# Designing a nanobody against a four-helix bundle protein

The target is a four-helix bundle protein from Planctomycetota.

Target sequence: MGRIKGDLRERSFQFAVAIVKLVDGFPHGTKGWTIGKQVLRSGTAVGANIFEADHSMTDADFAHECSIARKEASETQYWLQLCCETGLASSDCTSTLIDEASELTRILGAIVRTTQEYIARKNE

Starting nanobody, numbered sequentially rather than by an antibody scheme: QVQLVESGGGLVQAGGSLRLSCTASGYTGGIDMMAWYRQAPGKERELVAAIIIEYAIFYADSVKGRFTISRDNTKNTVSLQMDSLKPEDTAVYYCNALKHTPGSDETKDFWGQGTQVTVSS

Computed backbone of the complex, before any changes:
Amino acid sequence: MGRIKGDLRERSFQFAVAIVKLVDGFPHGTKGWTIGKQVLRSGTAVGANIFEADHSMTDADFAHECSIARKEASETQYWLQLCCETGLASSDCTSTLIDEASELTRILGAIVRTTQEYIARKNE
Amino acid sequence: QVQLVESGGGLVQAGGSLRLSCTASGYTGGIDMMAWYRQAPGKERELVAAIIIEYAIFYADSVKGRFTISRDNTKNTVSLQMDSLKPEDTAVYYCNALKHTPGSDETKDFWGQGTQVTVSS
Repeated sequence: MGRIKGDLRERSFQFAVAIVKLVDGFPHGTKGWTIGKQVLRSGTAVGANIFEADHSMTDADFAHECSIARKEASETQYWLQLCCETGLASSDCTSTLIDEASELTRILGAIVRTTQEYIARKNE
Repeated sequence: QVQLVESGGGLVQAGGSLRLSCTASGYTGGIDMMAWYRQAPGKERELVAAIIIEYAIFYADSVKGRFTISRDNTKNTVSLQMDSLKPEDTAVYYCNALKHTPGSDETKDFWGQGTQVTVSS
């Protein structure tokens, strides 16, 4: 059932790894624990939803799972910007991850939009 | 603005193989899908296979397991490897590209001239 081709699975997995490493450096305390939990959840969910999309049973399920992955990548941009603005992470480290989250959001958005167009054409 | 050139069609015996190729030229940035369609005489054009970005692949049920689509994004080339060909695969095969316009939701179609595939029994 492997619907995902190329390096997207590996790329999103490495993004998740980088998020885990980033949060590992957060200070102990309410700010670090609370924001860290949020960015861990959203950042690791991107690749998890891409993995589920790769195993989807229908074209519509594929688009749906990719849409979830896109939303998680977009949310991760927000949390990473918050981490940078609050000093939980250095701007150098977070800018690279923000750029990657933005790129993953763009890629997944294109996949969702274009898969929906493919589905429409298939049913014509 | 985008030009698609197909190649690789021809005459082949049933059970044989052909490889179609299509190269996009011109303003090729933003091509989100490349696909193969086919049209037999007196029939409607049908979608055969598609590749989205470089990451997602789809096939018509009638060709699954026999046809393989691949894309080289560095050359904007899409290929269709057609194995175990049957007489019912006889058609004109068309390359199609969907291009997304940056800064808008607008999508634009481009079509090649078609290449004839004939499978004799």

All structures and outcomes here are predictions from a model, and none has been checked by experiment.

## The CDR2 face and its neighbours

What does F58L/L98W do to the starting nanobody? It makes a much poorer predicted binder. Originally, the binder's Phe58 rests against the target's Asp59, Phe62, Thr115 and Tyr118, while Leu98 in CDR3 lies along target Glu117 and Arg121. The variant cannot be placed reliably, so either the lost ring or the bulky tryptophan could be responsible. The start remains the parent sequence, on which the next step builds.

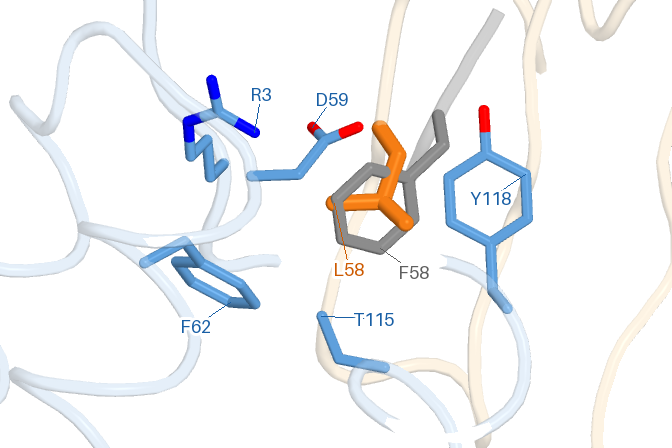
F58L, with the old side chain in gray, the new one in orange and target residues, including Phe62 and Tyr118, in blue. Each close-up shows one of several predicted models, with close polar atoms joined by dashes; some don't hold up in repeat predictions, and the text doesn't count them.

How does D32N/F58M fare? It brings a large predicted gain and becomes the parent sequence. In CDR1, Asp32 forms a salt bridge with target Arg113, whereas neutral Asn32 sits against target Thr114. The binder's Met58 keeps the contacts with target Phe62 and Tyr118, and its Leu47, Ile52 and His100 gain contacts with target Arg121, Tyr118 and Thr114, respectively. A flexible methionine may let the face settle better, although the credit could equally belong to Asn32.

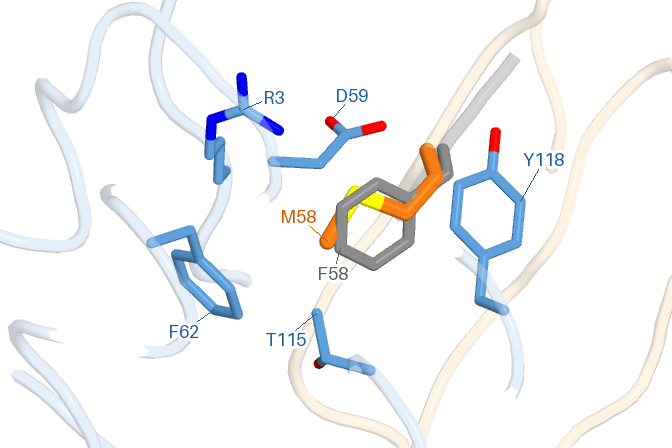
F58M beside the target's Asp59, Phe62, Thr115 and Tyr118.

What follows from Y55W/E106S? This variant is far less likely to bind, by the model. Like Tyr55, the binder's Trp55 makes a backbone hydrogen bond with target Lys5 and touches target Leu8, Ile107 and Ile111, but it lacks the hydrogen bond to target Asp7. Binder Glu106 only grazes target Arg113, and serine has no lasting contact. The binder's Leu47 and His100 also lose contacts, suggesting that the larger ring may shift the fit.

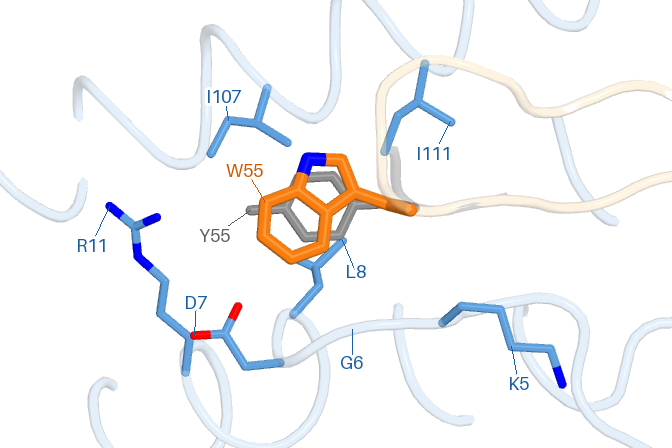
Y55W among the target's Lys5, Asp7, Leu8, Ile107 and Ile111.

Does I53L/T107K change the picture? It is predicted to improve binding, and both substitutions carry forward. The binder's Leu53 covers target Ala110 and Ile111, as isoleucine does. Its Lys107 exchanges threonine's hydrogen bond to target Arg121 for a salt bridge with target Glu117. Elsewhere, binder Asn32 gains a hydrogen bond to target Thr114, while binder Ile52 and His100 give up some contacts. The charge pair and leucine's different shape are both plausible contributors.

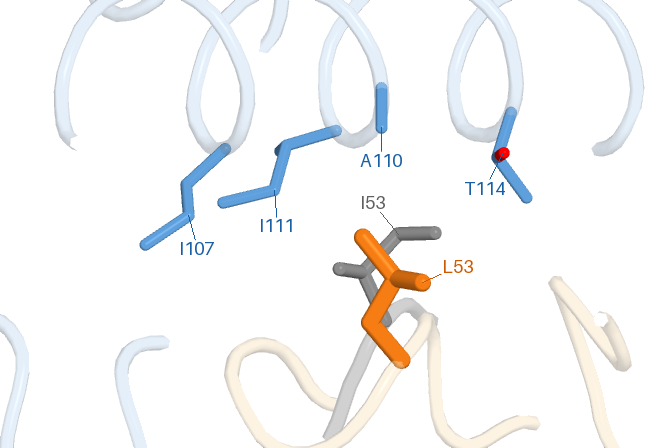
I53L next to the target's Ala110 and Ile111.

And M34I/I57V? The pair outperforms the parent sequence in silico and replaces it. Binder position 34 has no persistent contact with the target before or after. The binder's Val57, like isoleucine, lies against target Arg3 and Lys5 and bonds to the backbone of that arginine. Binder His100 gains contact with target Thr114, but the contacts otherwise do little to explain the gain.

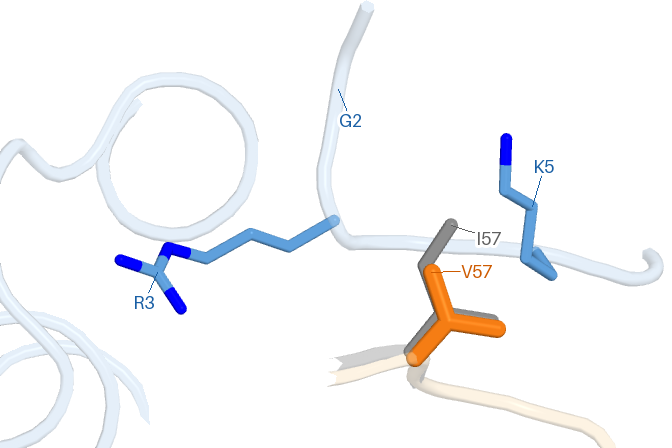
I57V alongside the target's Gly2, Arg3 and Lys5.

## The target's N-terminal loop and C-terminal helix

What happens with Y55M/L98E? The predicted loss is large, and the model finds no dependable arrangement for the complex. Methionine removes the binder's aromatic ring from the patch formed by target Leu8, Ile107 and Ile111. Glutamate at binder position 98 would bring a negative charge near target Glu117. Either could disturb the interface.

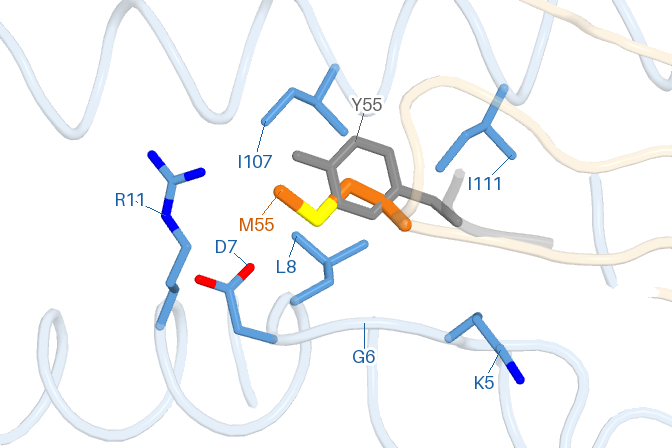
Y55M near the target's Lys5, Leu8, Ile107 and Ile111.

Where does I52V/D109N lead? It yields a poorer predicted binder. The binder's Ile52 touches target Thr114 and Thr115, whereas the shorter valine meets Ile111 and Thr114. At binder position 109, a salt bridge with target Arg121 becomes a hydrogen bond. Binder Thr101 also loses its backbone hydrogen bond to target Arg113, and new contacts from binder Met58 and Asn96 apparently do not compensate.

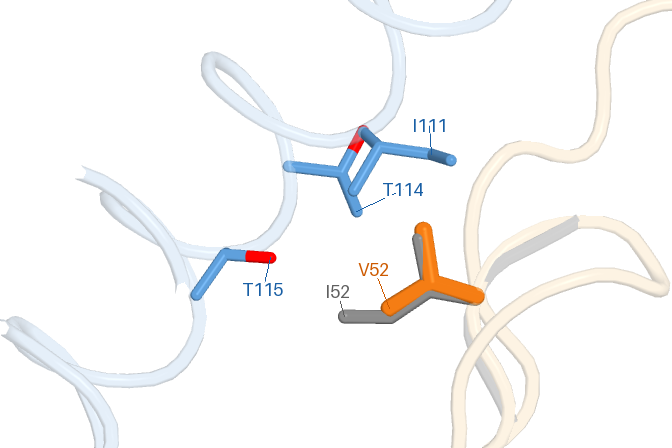
I52V facing the target's Ile111, Thr114 and Thr115.

How does N96S/D109S compare? Predicted binding is about the same, and the parent sequence stays. Binder position 96 only brushes target Arg121 in either form, while binder Ser109 hydrogen-bonds to that arginine in place of the salt bridge. Some other CDR3 contacts disappear without evident cost. The charge at 109 therefore seems dispensable here, which hints that I52V matters more in the previous step.

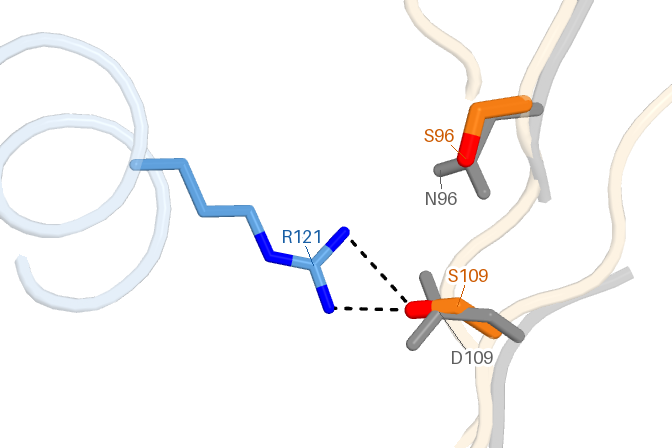
N96S/D109S around the target's Arg121.

What about V57T/K108L? It performs on a par with the parent sequence in silico and is not adopted. The binder's Thr57 keeps the backbone hydrogen bond with target Arg3 and the contact with target Lys5, though it no longer nestles against the arginine. Binder position 108 has no lasting target contact either way. Threonine is shaped much like valine, and backbone pairing may matter more here than side-chain polarity.

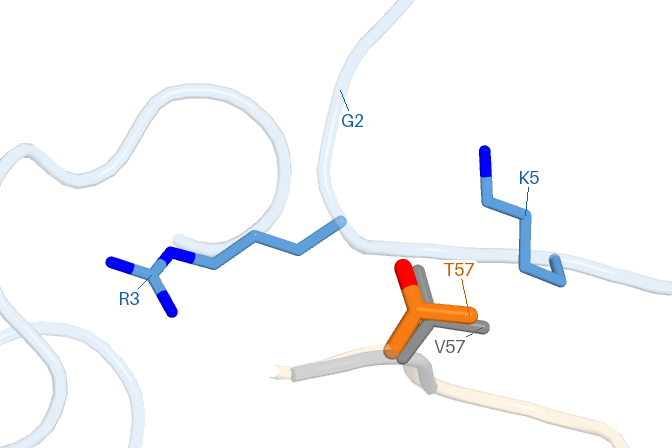
V57T beside the target's Gly2, Arg3 and Lys5.

## CDR2 and the surface around the target's Ile111

What is the effect of I52D/L53W? It is predicted to impair binding severely. In the parent sequence, Ile52 and Leu53 cover the target helix at Ala110, Ile111, Thr114 and Thr115. The variant has no trustworthy placement, but burying a charge would probably be costly, and tryptophan may be too large for the space leucine fills.

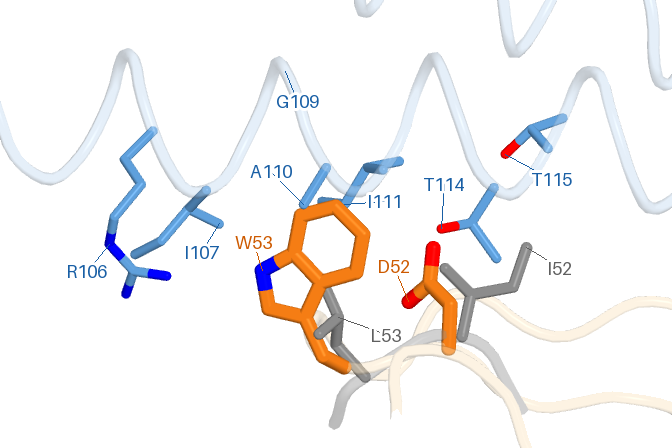
I52D/L53W laid onto the parent's pose, near the target's Ala110, Ile111, Thr114 and Thr115.

How does the model respond to Y55D/Y59V? It finds the variant much less likely to bind and settles on no clear complex. The binder's Tyr59 has only a glancing contact with target Tyr118, whereas its Tyr55 lies against target Leu8, Ile107 and Ile111. A short, charged aspartate on that nonpolar patch is the likelier cause, though valine could also affect the nanobody's own structure.

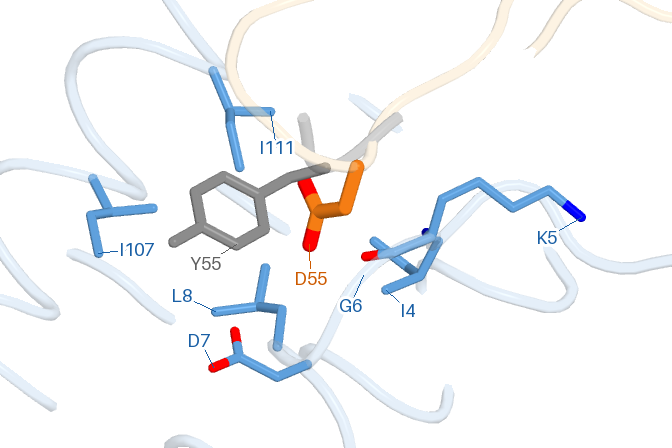
Y55D laid onto the parent's pose, beside the target's Leu8, Ile107 and Ile111.

What comes of L53I/Y59K? This step is a predicted loss. Back at binder position 53, isoleucine still meets target Ala110 and Ile111, and binder Lys59 skims target Tyr118 as tyrosine does. However, binder Tyr55 loses touch with target Ile111. Together with the earlier I53L/T107K gain, this suggests a preference for leucine, although neither step isolates it.

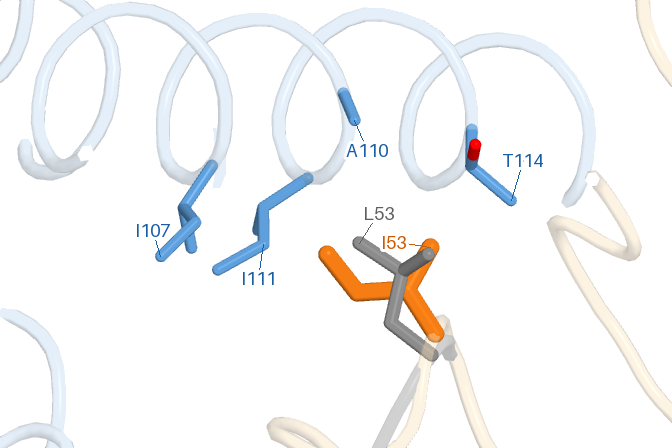
L53I against the target's Ala110 and Ile111.

## CDR3 and CDR2 across the interface

Does N96R/L98V alter the prediction? It underperforms by a wide margin in silico. Neither new residue holds a target contact, so the binder loses Leu98's packing against target Glu117 and Arg121. Its Asn32, Met33 and Leu47 also lose contacts along that helix while CDR2 gains others, suggesting a shifted pose. Valine's shorter reach, or repulsion between the new arginine and target Arg121, could be behind it.

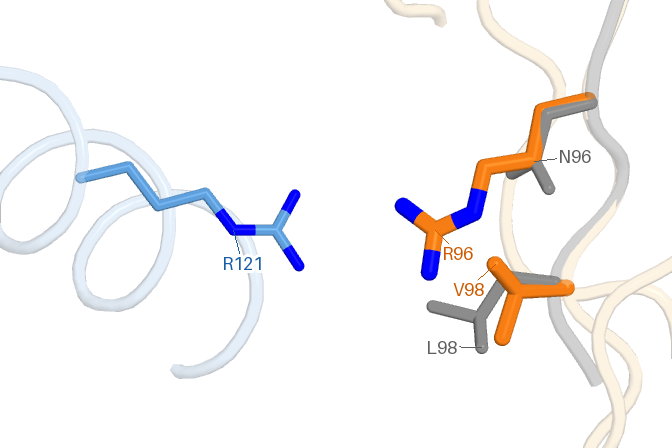
N96R/L98V near the target's Arg121, with the old binder laid onto the new pose.

How does M58R/H100S turn out? It is a far poorer predicted binder. The binder's Arg58 retains contact with target Phe62 and Tyr118 and forms a salt bridge with target Asp59, but also approaches the positive charge of target Arg3. Binder Ser100 loses histidine's contacts with target Arg113 and Thr114, and the neighbouring Thr101 loses its backbone hydrogen bond. A new salt bridge has to be weighed against everything that changes with it.

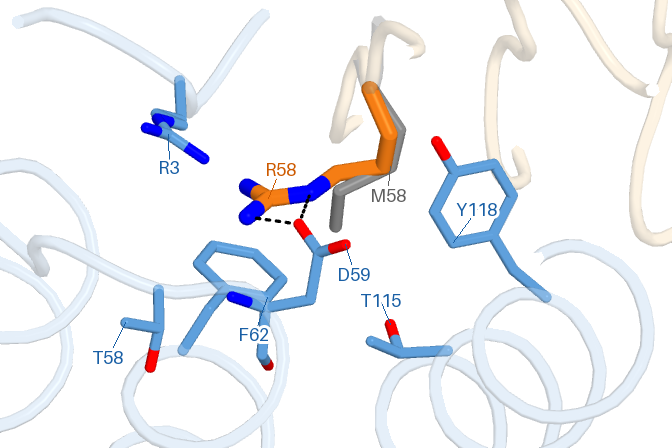
M58R among the target's Arg3, Asp59, Phe62 and Tyr118.

What does V57P/L98V bring? A large predicted loss follows, with no reliable binding geometry. Proline lacks a backbone amide hydrogen and restricts the chain, so it may disrupt the pairing of binder position 57 with target Arg3. Yet L98V, which shortens the side chain facing target Glu117 and Arg121, also appears in an earlier large loss, so proline cannot take all the blame on this evidence.

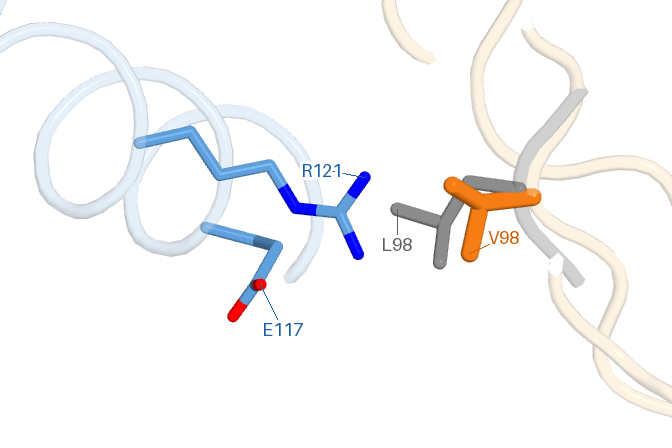
L98V laid onto the parent's pose, by the target's Glu117 and Arg121.

And Y55V/T101A? The variant underperforms the parent sequence in silico. The binder's Val55 preserves the backbone bond with target Lys5 and the contacts with target Leu8 and Ile111, but no longer reaches Ile107. Binder positions 101 and 104 lose their backbone hydrogen bonds to target Arg113. A small hydrophobic residue seems to do part of tyrosine's job, though either site could account for the loss.

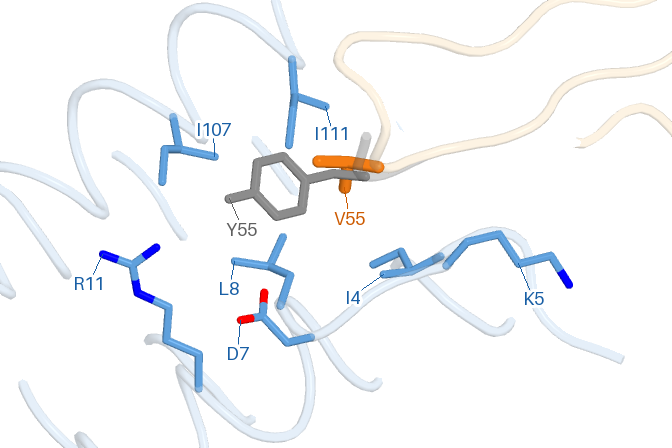
Y55V near the target's Lys5, Leu8, Ile107 and Ile111.

What results from Y55R/A56I? Binding is predicted to suffer greatly, and the model cannot position the nanobody with confidence. Arginine would put a charge on the nonpolar target patch that binder Tyr55 covers. Isoleucine might crowd target Phe62, which the binder's small Ala56 already touches.

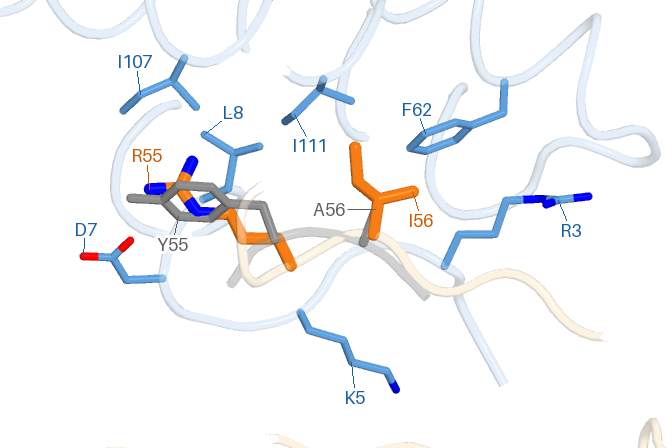
Y55R/A56I laid onto the parent's pose, beside the target's Leu8, Phe62, Ile107 and Ile111.

How does L98D/D109W fare? By the model, it is far less likely to bind. The binder's Asp98 replaces leucine's packing with a negative charge close to target Glu117, and its Trp109 leans on target Arg121 without a salt bridge. Binder Asn32, Met33 and Leu47 again lose contacts, as though repulsion or added bulk tilts the nanobody away from the helix.

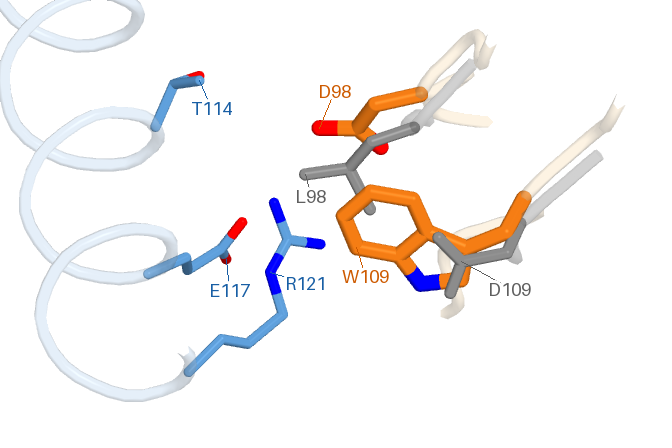
L98D/D109W with the target's Thr114, Glu117 and Arg121.

## The whole interface

The best design carries D32N/M34I/I53L/I57V/F58M/T107K. It is a far better predicted binder than the start, and its interface is modelled with confidence.

Final sequence: QVQLVESGGGLVQAGGSLRLSCTASGYTGGINMIAWYRQAPGKERELVAAIILEYAVMYADSVKGRFTISRDNTKNTVSLQMDSLKPEDTAVYYCNALKHTPGSDEKKDFWGQGTQVTVSS

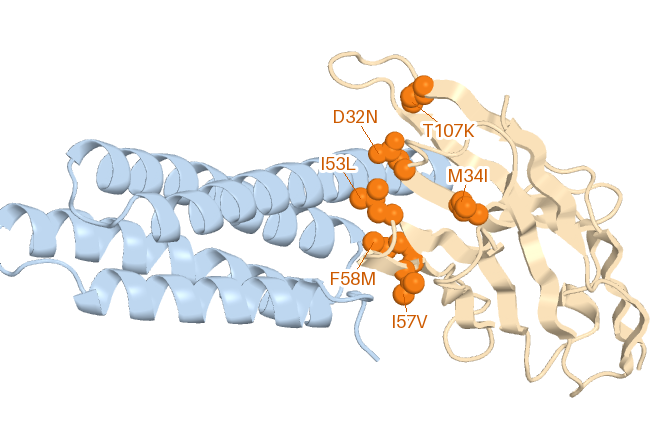
The final complex, with the target in pale blue, the binder in pale orange and the side chains that differ from the start as orange spheres.

The predictions favor a largely hydrophobic CDR2 with closely matched side chains, although paired substitutions make each individual preference an inference. The binder's Ile52 and Leu53 cover the target helix between Ala110 and Thr115, while its Tyr55 meets target Leu8, Ile107 and Ile111. Every variant that replaces this tyrosine is a predicted loss. A small Ala56 and a flexible Met58 on the binder suit target Phe62, and binder Met33, Leu47, Ala50 and Met58 surround target Tyr118. Binder positions 55 and 57 pair with the backbone of the target's N-terminal loop, with valine or threonine acceptable at 57.

Along the target's C-terminal helix, the model favors a neutral Asn32, a hydrophobic Leu98 and a hydrogen-bonding His100 on the binder, plus a positive Lys107 facing target Glu117. Binder position 109 appears to accept a small polar partner for target Arg121, charged or not. The predictions argue against charges at binder positions 52, 55, 58 and 98, tryptophan at 53, 55, 98 or 109, proline at 57, and shortening the side chains at 52, 55, 98 or 100.